Scientist: What is the target, and where does the binder sit?

Colleague: It is translation initiation factor IF-1 from Tremblaya princeps. The site is an exposed strand edge and the sheet surface beside it, with hydrophobic patches among many arginines. All structures and binding changes here are computed predictions, not laboratory measurements.

Scientist: The target sequence is: MHSAGFTQRPTIQGGRGMGTHRRRYVEQAQGVVTESLSNANFRVRLRDERTVTAYASGRMRQHSIRILPGDSVVVELTPYDPSRARIVFRLR

The starting minibinder, 88 residues long, is: ESEAEQVARIFTYAALETAKERAKEDPDLVSRFRIEDGKRAILGVRIDMDGSVEIVYLSEDLYSKEKADTIKKVIEKAIKEWQEEQAQ

In silico complex, binder last:
Amino acid sequence: MHSAGFTQRPTIQGGRGMGTHRRRYVEQAQGVVTESLSNANFRVRLRDERTVTAYASGRMRQHSIRILPGDSVVVELTPYDPSRARIVFRLR
Amino acid sequence: ESEAEQVARIFTYAALETAKERAKEDPDLVSRFRIEDGKRAILGVRIDMDGSVEIVYLSEDLYSKEKADTIKKVIEKAIKEWQEEQAQ
């Protein structure tokens, strides 16, 4: 009969192979849309006062989420091109 | 609720929605963000795609450990609320 283990720490079933994957990071940042540009691109001012050109994510475009100047947004930043970002969330 | 607390809740929801959207494509993806007052980095937290919360940076000059713990609790509460919504 197996004990309930009420005080037992969660057992991590040692992940041979599960612990070898490197985690990939994306950094999310908040900003405000300052300008609509062509082709669903937007100028966004981040909280650290940098300005980036951001495009709406495929999900946002598929759901026809409208983004207007003045909207607060969350963007994803990539280390490969610090002047470009992807809008992934529109704040209410 | 302070501005830092409001920002923490917002980033938490955004990270959770990103994880939900991207889990099939990249299950190892980790969203992270920093909470700043606009002058310098004050508190860095990381949210894994499974909802785990980790404090990776704390500025003792501007935030006490008590305030940072309060922010972590706001994040954990938002995660719990979001998970309850998903589970029904």

How do they meet?

Colleague: Binder V30 and R32, in the first strand, pair backbones with target R24, V26 and Q28. The binder's first helix covers target V74, F89 and L91. Each variant is compared with the parent sequence, meaning the best design so far.

Scientist: What does R22A+R34M do to the binder?

Colleague: R22, in the first helix, forms a salt bridge with target E76 near the like-charged R86, while R34, in the first strand, grazes target E27. The variant underperforms in silico, with no reliable placement. Losing the bridge may outweigh any relief of repulsion, but neither mutation is isolated.

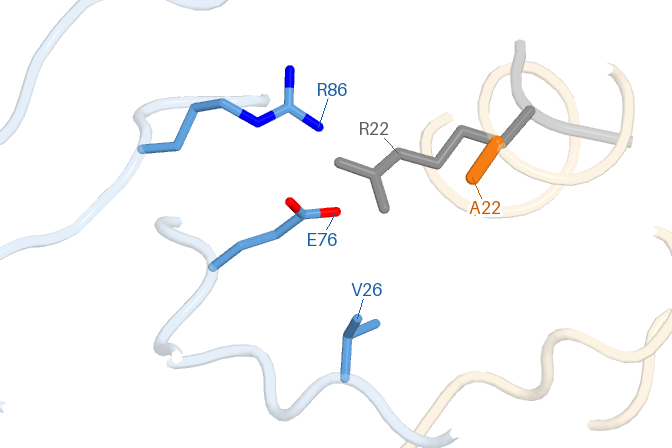
R22A is overlaid on the parent pose near target V26, E76 and R86, with the old side chain gray, the new orange and target residues blue. These views use one predicted model apiece and draw its polar contacts as dashes; the text goes by what most predictions agree on, which may be fewer bonds.

Scientist: And A14M, in the first helix?

Colleague: The alanine rests against target F89. Methionine comes out behind in the prediction, and the binding arrangement becomes uncertain. There is probably too little room for a long side chain.

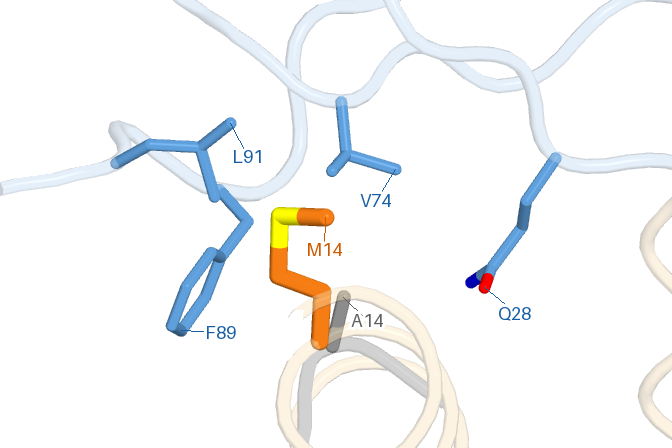
A14M is overlaid on the parent pose beside target Q28, V74, F89 and L91.

Scientist: What about reversing a charge with E21K?

Colleague: This helix glutamate has no consistent target partner. The mutation is expected to reduce affinity, and no dependable complex emerges. Nearby target R59 might repel the lysine.

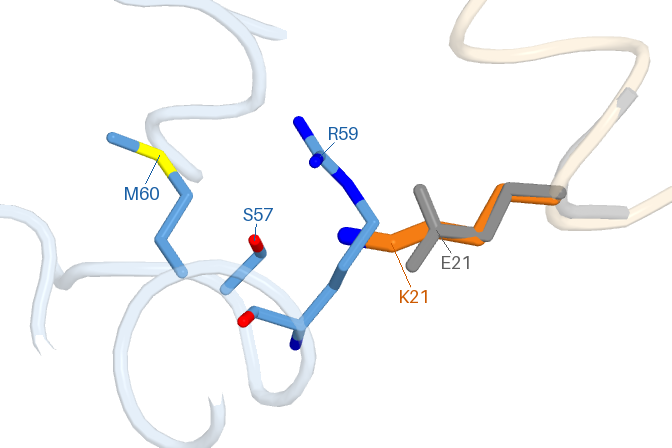
E21K is superimposed on the parent pose near target S57, R59 and M60.

Scientist: How does F33M fare?

Colleague: F33, in the first strand, lies against target Q28. Methionine is inferior by the score and leaves the pose unresolved. A rigid ring may support this contact better than a flexible chain.

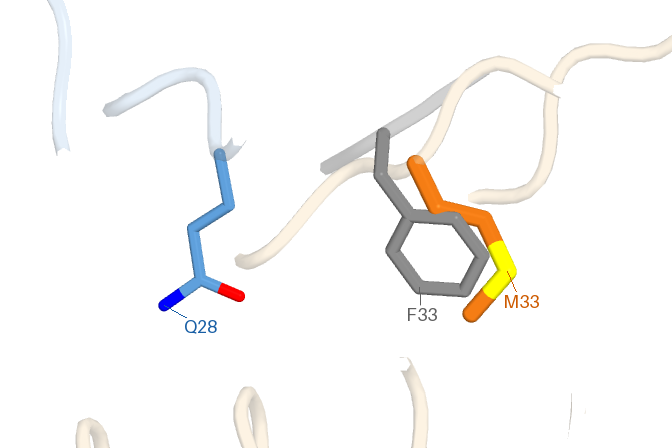
F33M is overlaid on the parent pose beside target Q28.

Scientist: And F11D+F33L?

Colleague: Helix residue F11 covers target Q28, A29, Q30 and V74, sharing Q28 with binder F33. The pair underperforms in silico, without a trustworthy pose. Burying aspartate's charge could be costly, though leucine may contribute too.

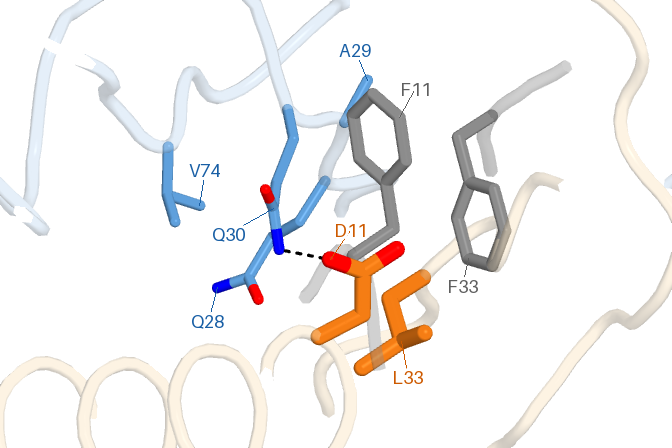
F11D+F33L is shown with target Q28, A29, Q30 and V74.

Scientist: What if that position stays hydrophobic, with F11I?

Colleague: This replaces the ring over the same patch, and it comes out behind in the prediction. The docking is uncertain. Hydrophobicity alone seems insufficient, perhaps because isoleucine branches close to the backbone and fits differently.

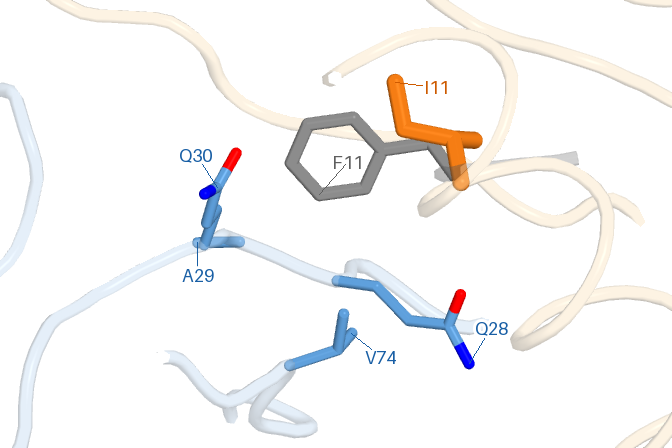
F11I appears beside target Q28, A29, Q30 and V74.

Scientist: What happens with T18L+R32S?

Colleague: Helix residue T18 brushes target Q28, E76 and V88, while binder R32 lies on target Y25 alongside its backbone pairing. The variant is inferior by the score, with no convincing pose. Serine may forfeit the tyrosine contact, or leucine may crowd its neighbors.

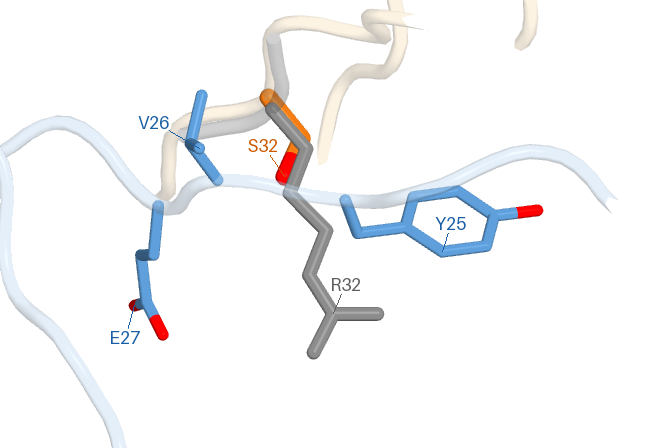
R32S is overlaid on the parent pose near target Y25, V26 and E27.

Scientist: And V7E+F11M, both in the first helix?

Colleague: V7 only skims target Q30, beside the patch under binder F11. This variant outperforms in silico and becomes the parent sequence. E7 forms a salt bridge with target R47, and M11 keeps the ring's partners. The pose shifts, bringing binder R32 against target E27 and binder E54 into a bridge with target R23. The added charge pairing plausibly helps.

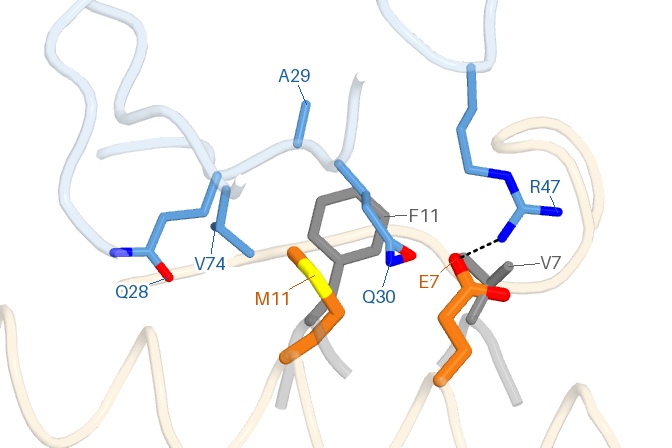
V7E+F11M is shown with target Q28, A29, Q30, R47 and V74.

Scientist: What does the reversion E7V show?

Colleague: It removes the glutamate paired with target R47 while keeping binder M11. It is expected to reduce affinity. Valine hardly reaches target Q30, and the shifted binder loses those added contacts with target E27 and R23. Glutamate therefore contributes in this background, probably through its bridge.

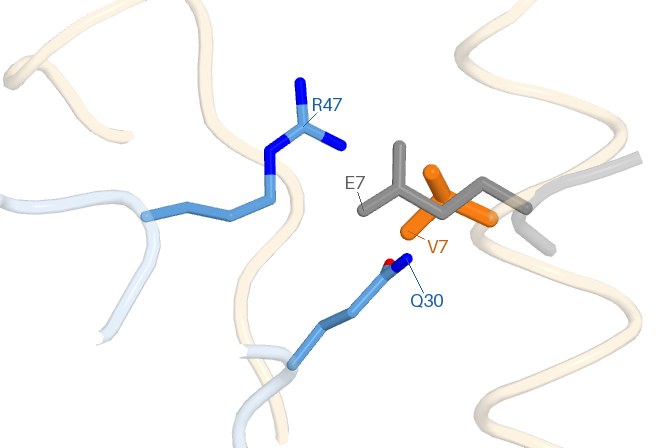
E7V appears with target Q30 and R47.

Scientist: How about V56K, in the third strand?

Colleague: The valine leans on target R23. Lysine comes out about level in the prediction and is not kept. It finds no steady partner, and the shifted pose loses binder E54's bridge, suggesting that these contacts are dispensable here.

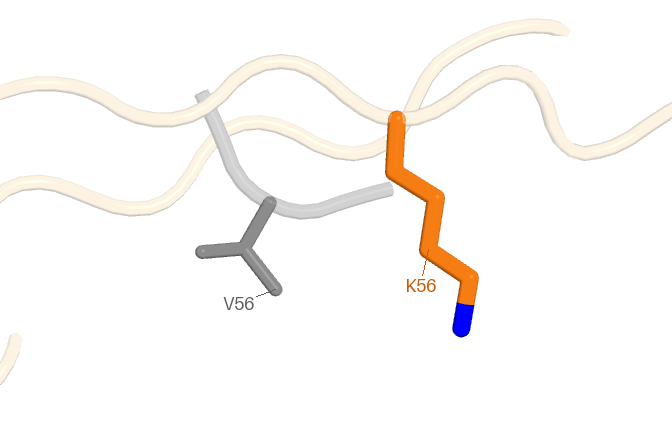
V56K is shown with the old binder overlaid on the new pose and no target residue close enough to draw.

Scientist: And the conservative E21D?

Colleague: In the current parent sequence, E21 bridges to target R59 and R86. Aspartate underperforms in silico. The pose moves, and it retains only R59, probably because the shorter chain cannot reach both arginines.

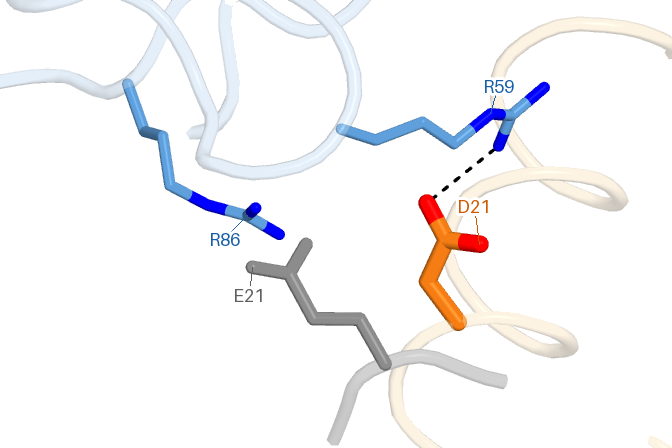
E21D is shown with target R59 and R86.

Scientist: What does D37W do in the first strand?

Colleague: The aspartate lightly touches target R47 and D48. Tryptophan comes out behind in the prediction. It makes no lasting contact, and the repositioned binder loses bridges to target R59 and R23. The cost may be indirect.

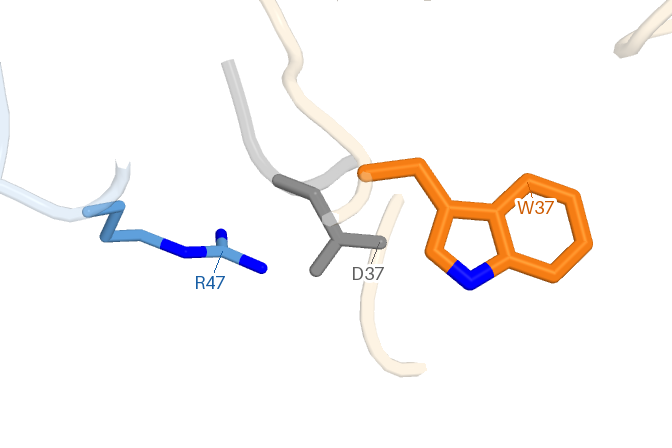
D37W appears near target R47.

Scientist: And S31V, on the same strand?

Colleague: Serine makes only glancing contact with target V26 and Q28. Valine is superior by the score and is carried forward. It nestles against both, although binder E17 and E21 lose their bridges to target R59 and R86, respectively. Valine suits strands and likely fills this space better.

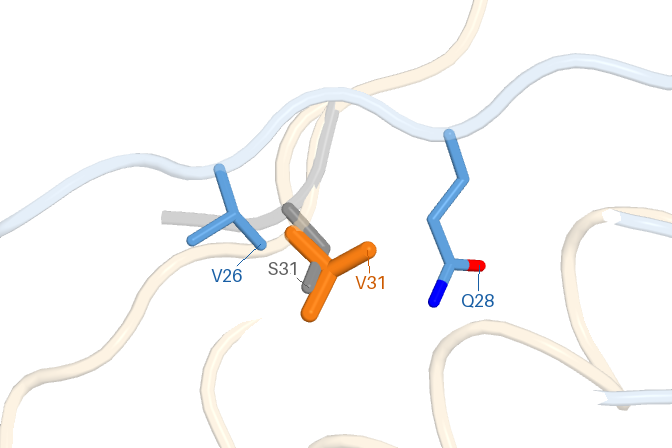
S31V is shown beside target V26 and Q28.

Scientist: What about L29E?

Colleague: This first-strand leucine sits against target V26. The mutation is expected to reduce affinity. Glutamate touches target R24 and V26, but the pose shifts, costing binder D28 its backbone bond to target R24 and binder V31 its contact with target V26. A charge here may unsettle the strand pairing.

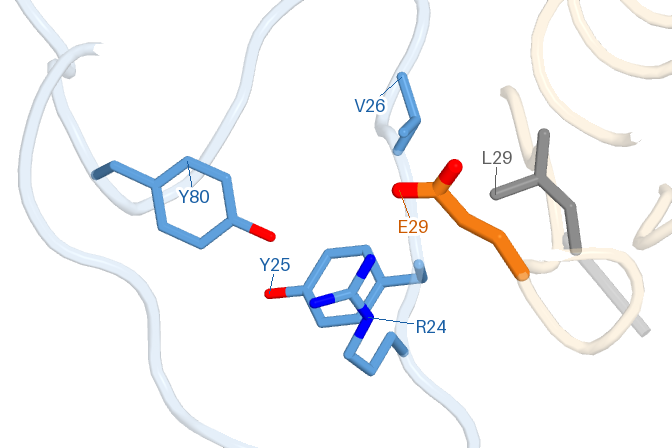
L29E appears among target R24, Y25, V26 and Y80.

Scientist: How does A15N+E54Y compare?

Colleague: Helix residue A15 hydrogen-bonds through its backbone to target Q28, and E54, in the third strand, bridges to target R23. The variant comes out far behind in the prediction, with no credible pose. Crowding by asparagine, the lost charge, or both could be responsible.

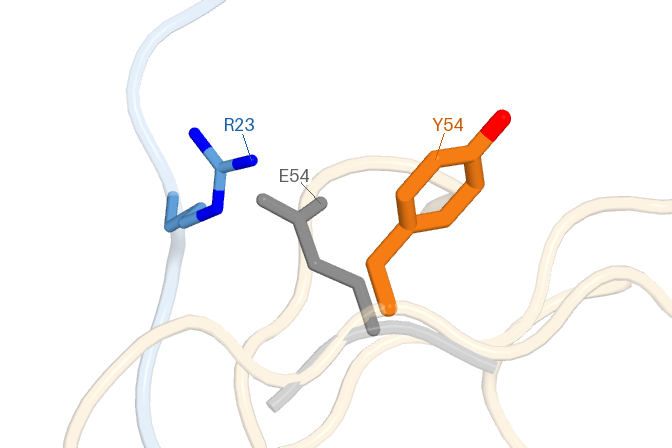
E54Y is overlaid on the parent pose beside target R23.

Scientist: And L29W?

Colleague: This puts a large ring in place of the leucine on target V26. It underperforms in silico. Tryptophan spreads over target R24, Y25 and V26, while binder M11 loses target Q30. The contacts offer no clear explanation, though leucine seems to fit better than either replacement.

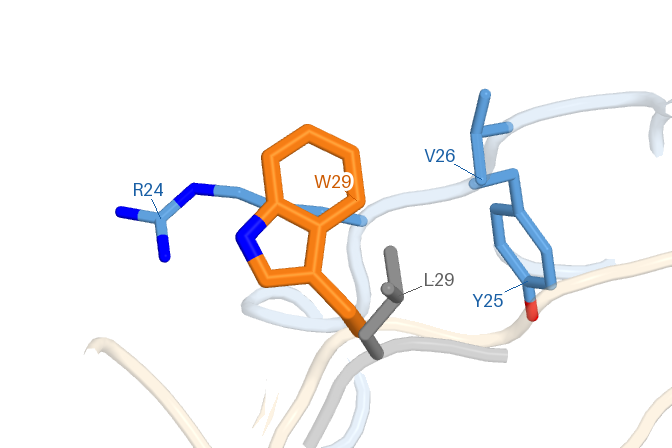
L29W is shown near target R24, Y25 and V26, with the old binder overlaid on the new pose.

Scientist: What about D48F, in the binder's second strand?

Colleague: That aspartate has no regular target contact. Phenylalanine comes out ahead in the prediction and joins the parent sequence. It lies against target R16 and R23 in a shifted pose, where binder E21 gains a bridge to target R59 and binder E54 loses its own. Aromatic rings can pack well against arginine, which may explain the gain.

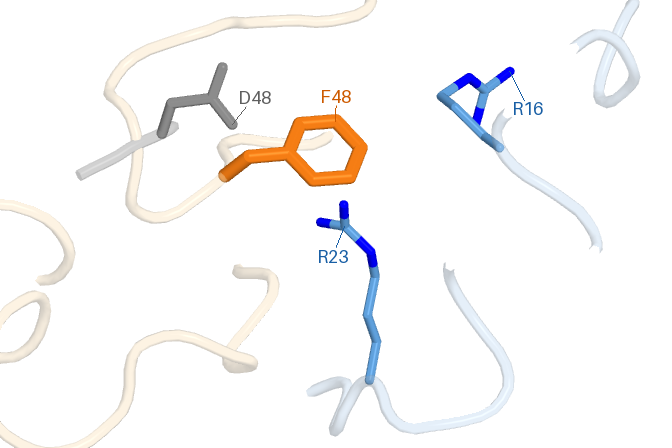
D48F is shown near target R16 and R23, with the old binder overlaid on the new pose.

Scientist: And Q6Y, early in the first helix?

Colleague: The glutamine lacks a stable target partner. Tyrosine is expected to enhance affinity and is retained. It rests on target L91 and R92 and hydrogen-bonds to the latter's backbone. Binder T18 gains a hydrogen bond to target E76 and binder E21 regains target R86, though some other helix contacts lapse. The ring and hydroxyl probably anchor this end of the helix.

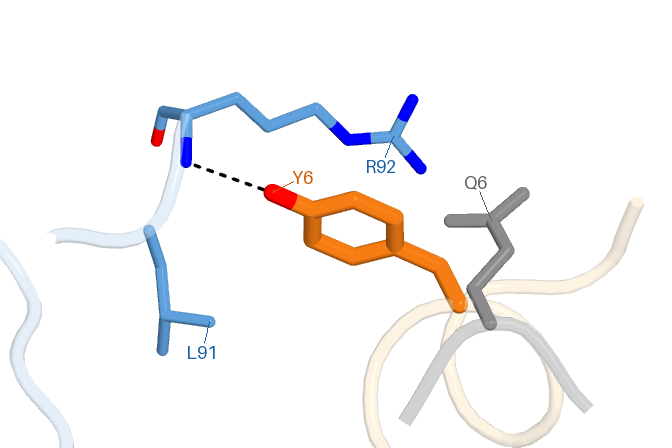
Q6Y appears beside target L91 and R92.

Scientist: What happens with D28E+V53A?

Colleague: Loop residue D28 pairs backbones with target R24. V53, in the third strand, does so with target T7 and touches target F6. The variant is about equal by the score and is not adopted. E28 only grazes target I12, R23 and R24, and A53 has no steady partner. The contacts do not explain why these losses cost so little.

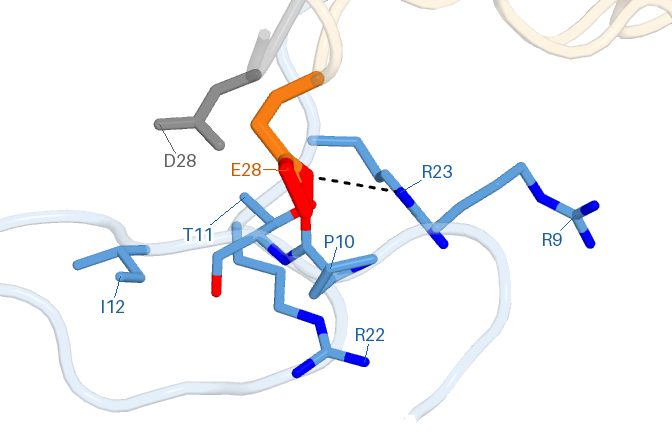
D28E is shown near target residues including I12, R22 and R23.

Scientist: Which design is best overall?

Colleague: It carries Q6Y+V7E+F11M+S31V+D48F and comes out far ahead of the start in the prediction, with a confidently modelled interface. Its sequence is: ESEAEYEARIMTYAALETAKERAKEDPDLVVRFRIEDGKRAILGVRIFMDGSVEIVYLSEDLYSKEKADTIKKVIEKAIKEWQEEQAQ

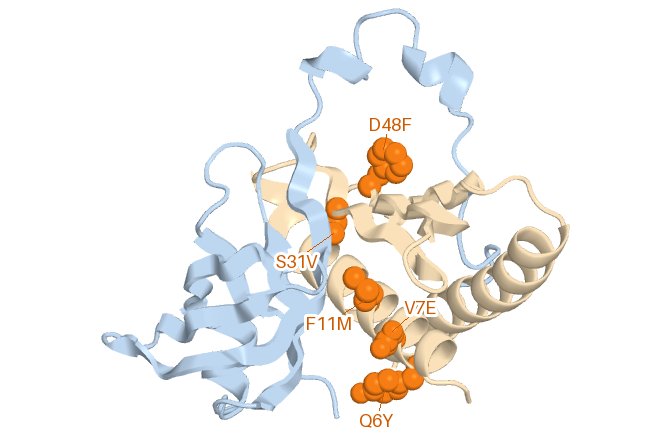
The final complex has the target pale blue, the binder pale orange and side chains that differ from the start as orange spheres.

Scientist: So what does this target want from a binder?

Colleague: The predictions favor a strand paired with the target's edge through binder V30 and R32, supported by leucine at 29, valine at 31 and phenylalanine at 33. Along the binder's helix, they favor tyrosine at 6 against the target's tail, a small residue at 14, and glutamates at 7 and 21 that reach target arginines. Methionine or phenylalanine fits at binder position 11, and an aromatic ring at 48 adds packing against target arginines.

They disfavor bulk at binder position 14, isoleucine at 11, a shortened or reversed charge at 21, methionine at 33, glutamate at 29, and tryptophan at 29 or 37. Extra contact alone is not enough: the favored side chains appear to match the local shape and charge while preserving the strand pairing.